Student: The target is VirK protein from Burkholderiaceae, possibly a single domain of it: MVRKNSIVSSLVLSVAITSGTSFANANSSEGAFLESAVMAGKDIRVILDLSRCIEHGTQIPGPAVRGSVRPDTFMILSDHSIAFSNTHFTVPADNKPVQEFMKYRANGDGKVEFQTMVLDPINFSVLRKNQYDCEVNKGVKFFW

The starting minibinder is: GLEELSEDELIDLIFSLDDFLEEARKRAAGASGEEAAAIMNSPDVRRARRLLEAAQQELLRRQ

Co-folded model of the target and the binder:
Amino acid sequence: MVRKNSIVSSLVLSVAITSGTSFANANSSEGAFLESAVMAGKDIRVILDLSRCIEHGTQIPGPAVRGSVRPDTFMILSDHSIAFSNTHFTVPADNKPVQEFMKYRANGDGKVEFQTMVLDPINFSVLRKNQYDCEVNKGVKFFW
Amino acid sequence: GLEELSEDELIDLIFSLDDFLEEARKRAAGASGEEAAAIMNSPDVRRARRLLEAAQQELLRRQ
């Protein structure tokens, strides 16, 4: 029960500022409430622009790759981060089919970890792997 | 209209509108209550919010 501690929130306004990353997602009607939308079974659209994300472990922006997905299933983890993924078969320019796997983890602080893996479609060995550090409303956005 | 934009263009528009609205919120946060209200109710901010909503709805319409 935090009612009285909300009032100590002159410094807890720092906490509200940290929560402000979730609050900064106010452009969707319930952007700060992604967990609630998941629990309510909303059809959640996710959009991505990797050029607004950073290649993990660097300060280099990602490539100009944009996409939109509507994940079927979200997982709420014990730390209240939200995980989801999607896969598809695709045929790159070299005409060798691959399976692409994309994994997202949306943390409560507004950070989104995004990982891509290109797998051999027969033996599932990892052919390529990339990881990007994104932020809600800056390179990954959720709306419904 | 928005129905003529590609998915790529809609995504870029949405993130650009988010950038604009975030900058407006930063200006409002540094202003008095009366000034902050004027910023957040300005015609440009209202248009940006409506366009953002419309762009999101267009993507939702496309599945």

Where do they meet?

Tutor: Binder helices 1 and 3 lie against target strands carrying Arg45, Ile47, Arg66, Ser68, Lys141 and Phe143, with nearby loops and the helical Arg52. All structures and binding effects here are predictions, with no binder made or tested. Each variant is compared with the template, the best design so far.

Student: What comes of changing the binder's aspartate 18 to glutamine, glutamine 56 to glutamate and leucine 60 to lysine?

Tutor: Predicted binding is greatly reduced. In the template, Asp18 forms a salt bridge with target Lys141, while Gln56 and Leu60 rest on target Phe143. The variant has no reliable pose, so the cause is unclear.

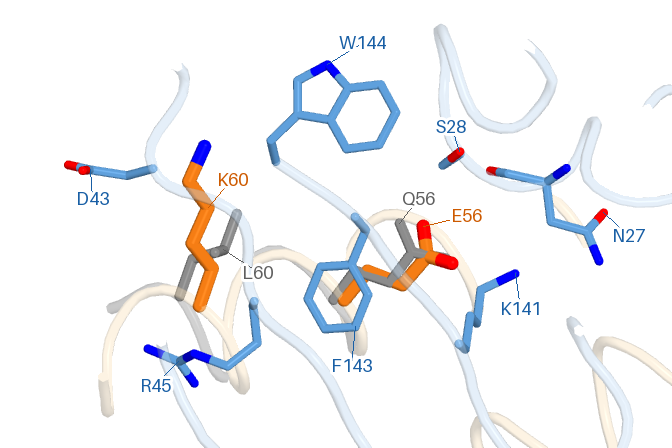
Leucine 60 to lysine and glutamine 56 to glutamate near target Arg45, Lys141 and Phe143, with old side chains gray, new ones orange and target residues blue. In every panel, a dashed line is a polar contact in that particular model; the discussion ignores those that don't recur across predictions.

Student: And isoleucine 11 to valine, arginine 25 to histidine and leucine 59 to valine?

Tutor: That comes out behind in the prediction. Val11 loses target Gly67, His25 makes no lasting contact, and position 59 loses its backbone hydrogen bond to target Arg45 as the binder shifts. The shorter valines may fill the interface less well.

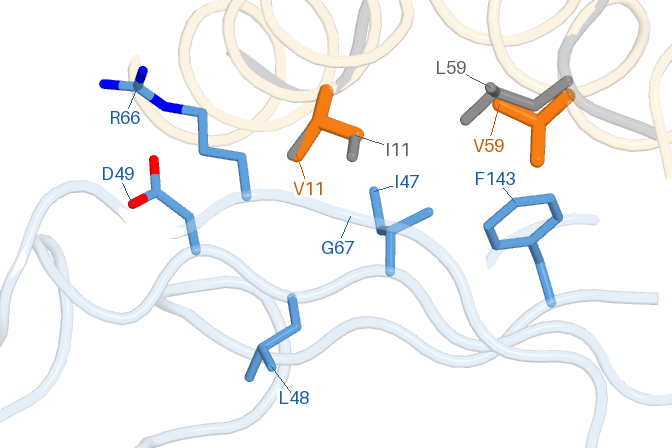
Isoleucine 11 to valine and leucine 59 to valine by target Ile47, Arg66 and Phe143.

Student: Aspartate 8 to asparagine, glutamate 22 to aspartate and leucine 60 to lysine?

Tutor: Predicted binding is essentially unchanged, so the template stays. Asn8 gives up a salt bridge with target Arg66, while Asp22 gains one with target Lys138. Lys60 leaves target Trp144 but adds a backbone hydrogen bond to target Arg45. Gains and losses may cancel.

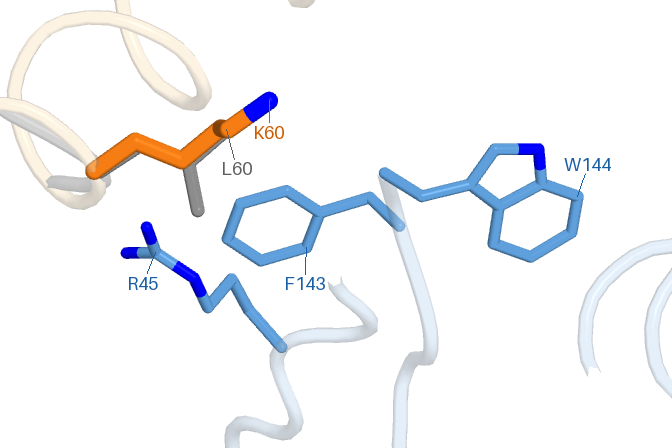
Leucine 60 to lysine beside target Arg45, Phe143 and Trp144.

Student: What about isoleucine 11 to valine, phenylalanine 15 to serine and leucine 60 to valine?

Tutor: This is computed to be highly unfavorable, with no dependable pose. In helix 1, Phe15 nestles among target Ile47, Asp49, Arg52 and the stretch from Asn137 to Lys141. Small, polar serine would probably leave that space empty, though the valines may contribute.

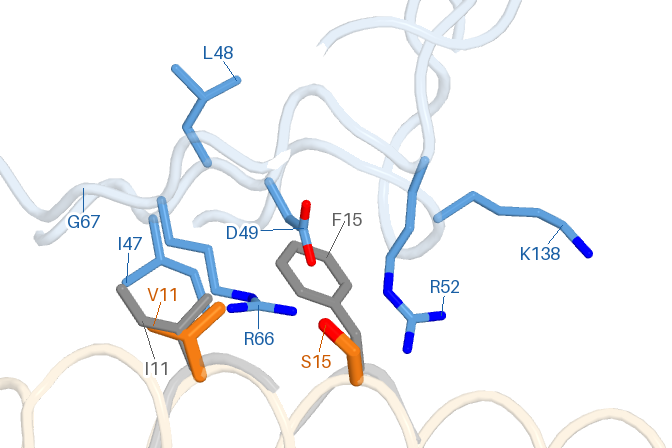
Phenylalanine 15 to serine and isoleucine 11 to valine near target Ile47, Arg52 and Arg66.

Student: Glutamate 7 to valine, leucine 52 to asparagine and glutamine 63 to methionine?

Tutor: These are expected to reduce affinity. Valine cannot make Glu7's hydrogen bond to target Ser68. At the binder's tip, Met63 lies against target Arg45 and Ser68 but loses a backbone hydrogen bond to the arginine. Position 52 stays clear of the target.

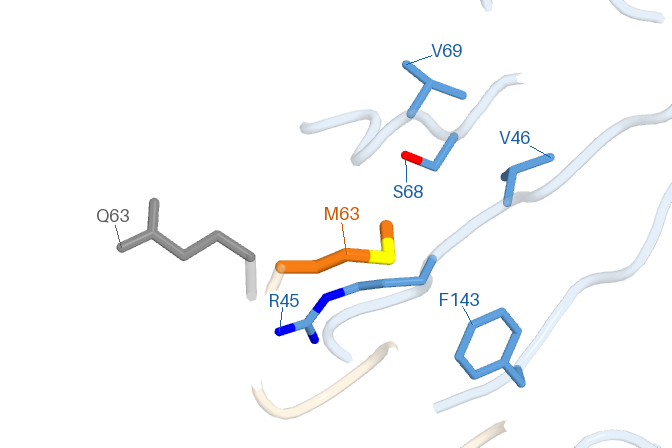
Glutamine 63 to methionine beside target Arg45 and Ser68.

Student: Suppose aspartate 8 goes to asparagine, leucine 21 to isoleucine and glutamate 22 to aspartate.

Tutor: Predicted binding is improved, and this becomes the template. Asn8 again touches target Arg66 without a salt bridge, and Asp22 pairs with target Lys138, which Glu22 only grazed. Ile21 makes no lasting contact and the pose moves, so the contacts don't fully explain the gain.

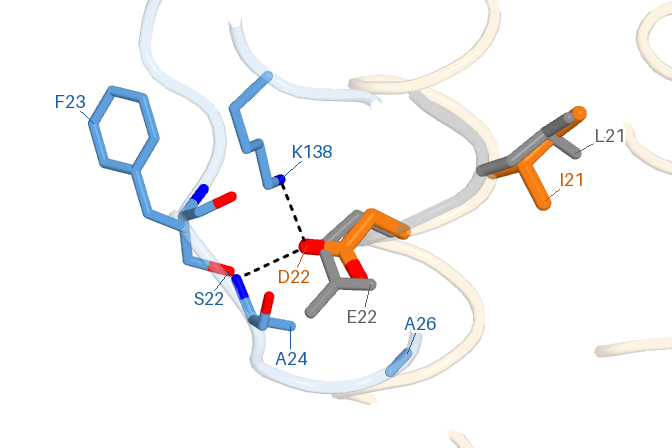
Glutamate 22 to aspartate and leucine 21 to isoleucine near target Phe23 and Lys138.

Student: Aspartate 19 to arginine, glutamine 56 to histidine and leucine 59 to threonine?

Tutor: They are predicted to be very harmful, leaving the pose uncertain. Asp19 bridges target Arg52 and Lys138, which would likely repel an arginine. The other edits alter side chains resting on target Phe143.

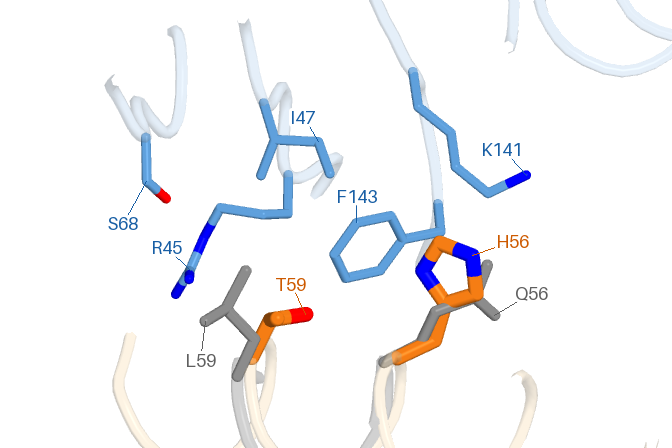
Glutamine 56 to histidine and leucine 59 to threonine near target Lys141 and Phe143.

Student: How do aspartate 12 to serine, aspartate 18 to glutamine and arginine 25 to tryptophan fare?

Tutor: They fall far behind in the prediction, without a trustworthy pose. Position 25 is off the interface, but Asp12 pairs with target Arg52 and Arg66, and Asp18 with target Lys141. Removing both acids plausibly suits this basic surface poorly.

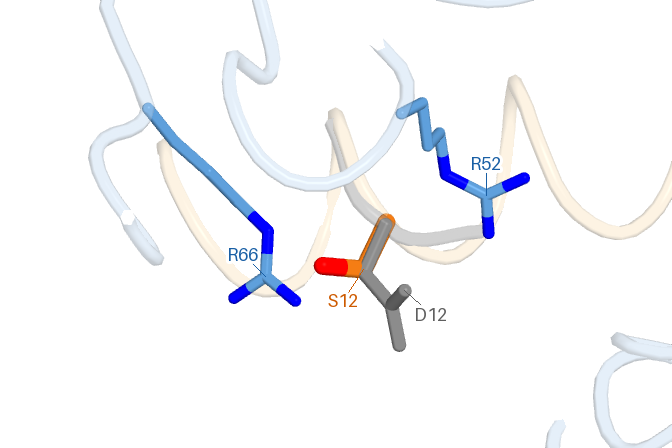
Aspartate 12 to serine between target Arg52 and Arg66.

Student: And aspartate 18 to glutamine, glutamine 56 to glutamate and leucine 60 to lysine, on the current template?

Tutor: Here they are computed to be favorable, and all carry forward. Gln18 still touches target Lys141, while Glu56 takes over the salt bridge from helix 3. Lys60 keeps target Phe143 and hydrogen-bonds to target Arg45 through a backbone contact, though binder Asp22 loses its salt bridge. The same edits fare badly on the starting design, so context evidently matters, for reasons the contacts don't reveal.

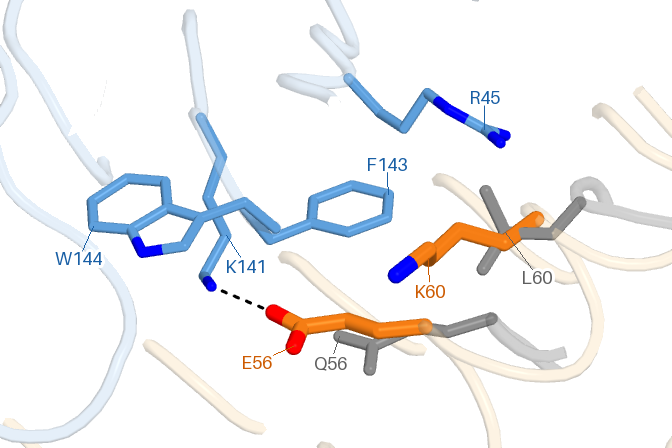
Leucine 60 to lysine and glutamine 56 to glutamate beside target Arg45, Lys141 and Phe143.

Student: Isoleucine 14 to tyrosine, glutamine 18 to leucine and lysine 60 to tyrosine?

Tutor: Expected affinity drops sharply. Tyr14 reaches target Phe143, but Leu18 loses target Lys141, and Tyr60 loses both Phe143 and the hydrogen bond to target Arg45. The bulky rings may fit poorly here.

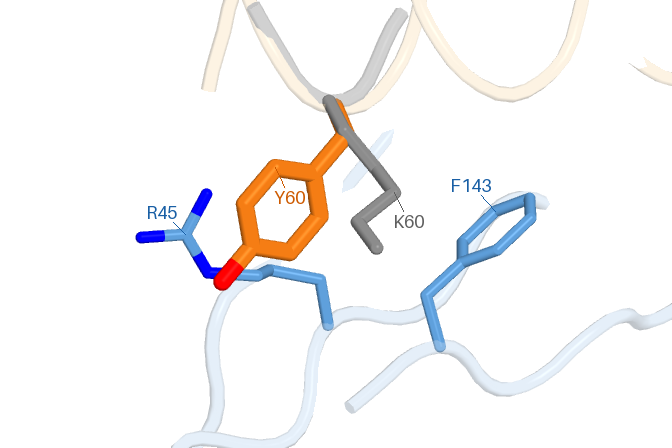
Lysine 60 to tyrosine near target Arg45 and Phe143.

Student: What of glutamate 7 to threonine, glutamine 18 to serine and glutamine 63 to tyrosine?

Tutor: That set is computed to be strongly unfavorable. Thr7 loses the hydrogen bonds to target Ser68, Ser18 no longer reaches target Lys141, and Tyr63 merely brushes target Arg45 and Ser68, to which Gln63 hydrogen-bonds. Long polar side chains seem better suited to these spots.

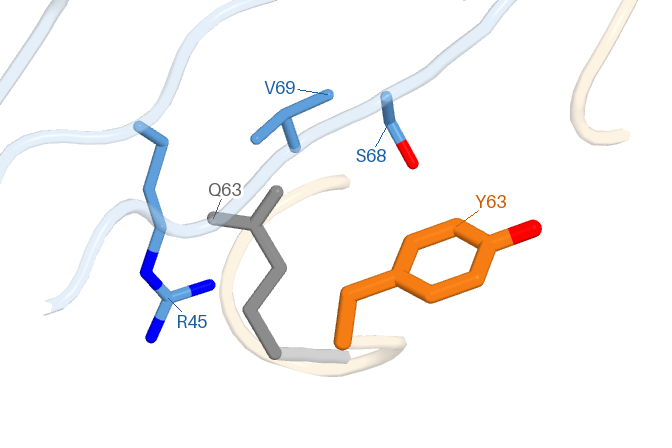
Glutamine 63 to tyrosine by target Arg45 and Ser68.

Student: Leucine 51 to glutamine, leucine 59 to phenylalanine and arginine 62 to glutamine?

Tutor: These are expected to enhance affinity, giving a new template. Leu59 touches only target Phe143, whereas Phe59 also covers target Ile47 and Ser68, and binder Ile14 now meets Phe143 too. Positions 51 and 62 stay off the target, so fuller hydrophobic packing is the likely, though not isolated, cause.

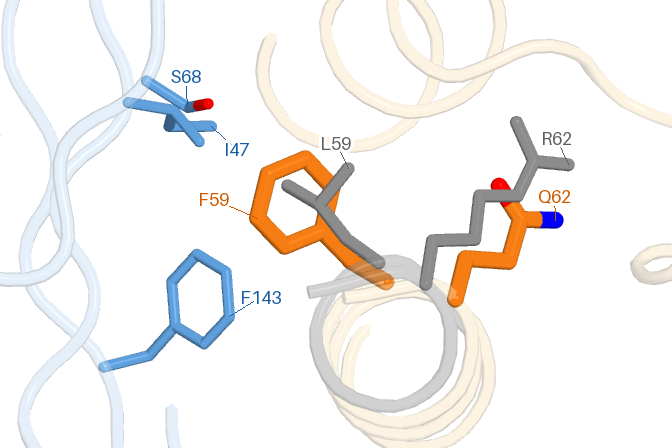
Leucine 59 to phenylalanine and arginine 62 to glutamine, with target Ile47, Ser68 and Phe143.

Student: Glutamine 18 to asparagine, glutamine 57 to glutamate and phenylalanine 59 to methionine?

Tutor: Predicted binding is reduced. Asn18 keeps the same partners and position 57 has none. Met59 loses target Ser68, and binder Ile14 parts from target Phe143, suggesting that a flexible chain fills this space less well than the ring.

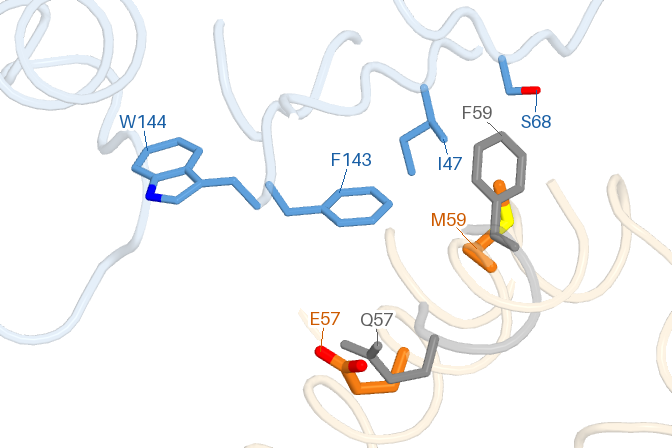
Phenylalanine 59 to methionine and glutamine 57 to glutamate, with target Ile47, Ser68 and Phe143.

Student: How about serine 16 to glycine, glutamate 56 to arginine and glutamine 63 to arginine?

Tutor: The variant comes out far behind in the prediction, with no credible pose. Arg56 would face target Lys141 with a like charge in place of a salt bridge, Arg63 would sit near target Arg45, and glycine tends to weaken helices.

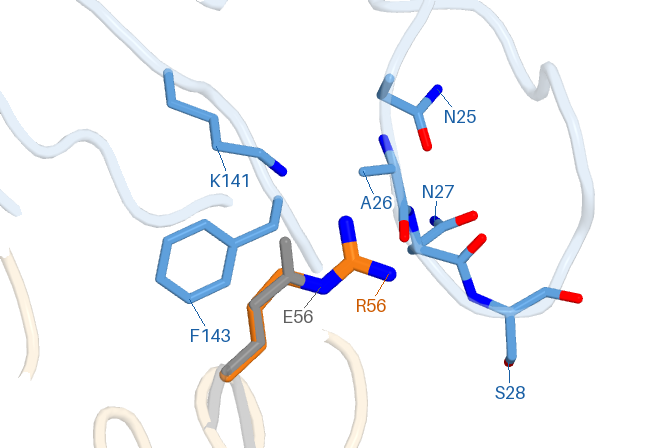
Glutamate 56 to arginine near target Lys141 and Phe143.

Student: Phenylalanine 15 to histidine, glutamate 56 to arginine and phenylalanine 59 to tyrosine?

Tutor: Together they are predicted to be severely harmful, and the pose is unresolved. Besides the charge reversal beside target Lys141, both rings touching target Ile47 become more polar, which may make them harder to bury.

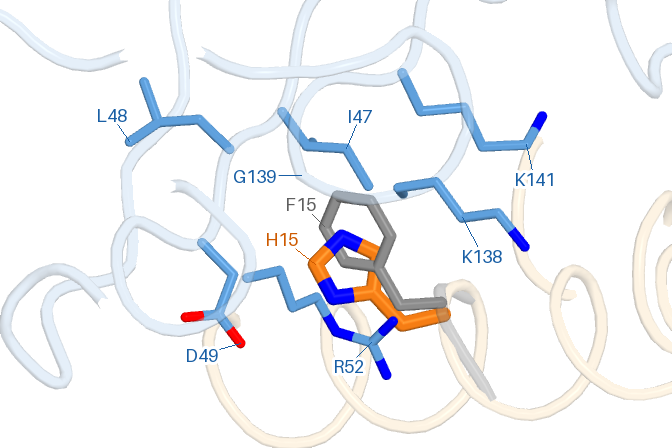
Phenylalanine 15 to histidine among target Ile47, Asp49, Arg52 and Lys141.

Student: And phenylalanine 15 to leucine, glutamate 53 to serine and glutamine 63 to asparagine?

Tutor: Predicted binding is much reduced. Leu15 retains target Asp49 and Arg52 but loses Ile47, Leu48 and the whole stretch from Asn137 to Lys141. The other positions have little or no contact either way, which suggests that position 15 needs size and shape as well as hydrophobicity.

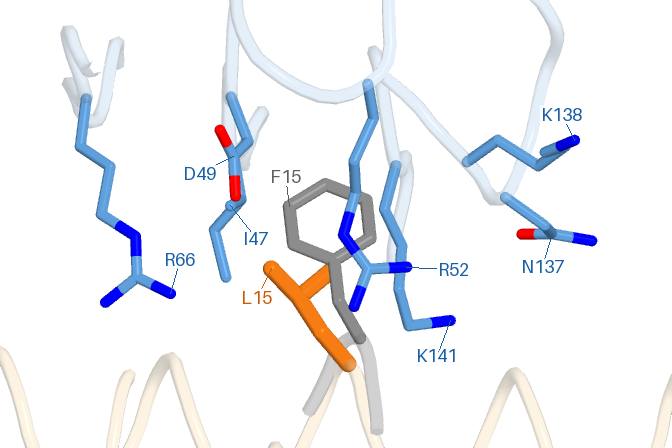
Phenylalanine 15 to leucine among target Ile47, Asp49, Arg52 and Lys141.

Student: Asparagine 8 to tyrosine, leucine 52 to threonine and lysine 60 to glutamine?

Tutor: These are expected to reduce affinity considerably. Tyr8 adds a backbone hydrogen bond to target Arg66, and Gln60 keeps its partners. But Thr52 scarcely reaches target Lys141, on which Leu52 rests, and binder Ile14 and Gln18 lose it too as the pose moves. Uncovering that lysine may be the cost.

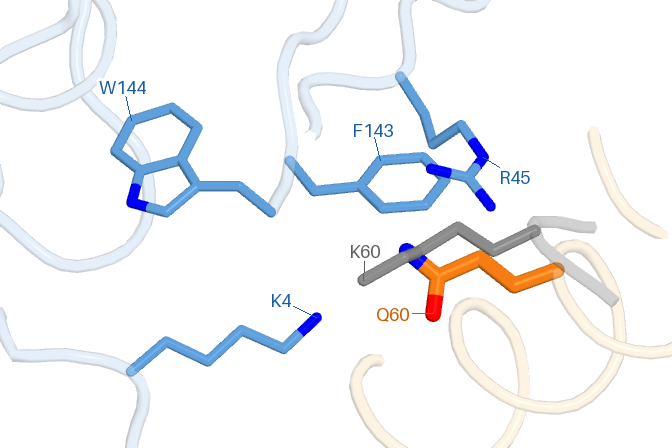
Lysine 60 to glutamine beside target Arg45 and Phe143.

Student: Which design is best overall?

Tutor: The template carrying Asn8, Gln18, Ile21, Asp22, Gln51, Glu56, Phe59, Lys60 and Gln62. It comes out far ahead of the start in the prediction, with a confidently modelled interface: GLEELSENELIDLIFSLQDFIDEARKRAAGASGEEAAAIMNSPDVRRARRQLEAAEQEFKRQQ

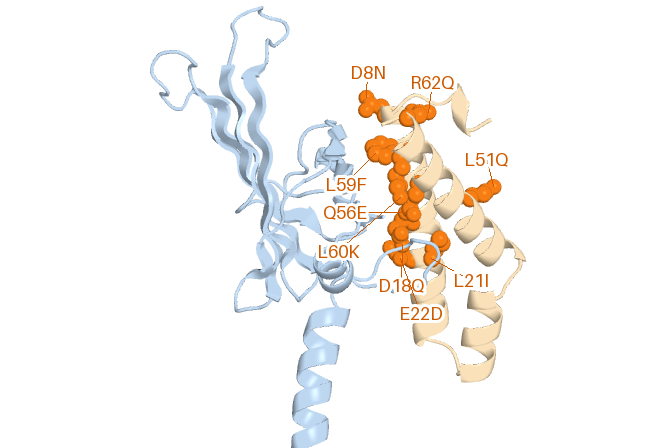
The final complex, with the target pale blue, the binder pale orange and side chains differing from the start as orange spheres.

Student: So what does this target want from a binder?

Tutor: The predictions favor a hydrophobic center, with binder Phe15 between target Ile47 and the loop leading to Lys141, and binder Ile11, Ile14 and Phe59 covering the surface around target Ile47 and Phe143. Around it, they favor acids facing the target's bases: Asp12 at Arg66, Asp19 at Arg52 and Glu56 at Lys141. Binder Gln18 and Leu52 also cover that lysine, binder Glu7 hydrogen-bonds to target Ser68, and binder Lys60 lies along target Arg45 and Phe143.

They disfavor smaller or more polar side chains at binder positions 15 and 59, arginine at 19 or 56, and shortening the side chains that reach target Ser68 and Lys141. Because the edits come in groups, each of these preferences is an inference.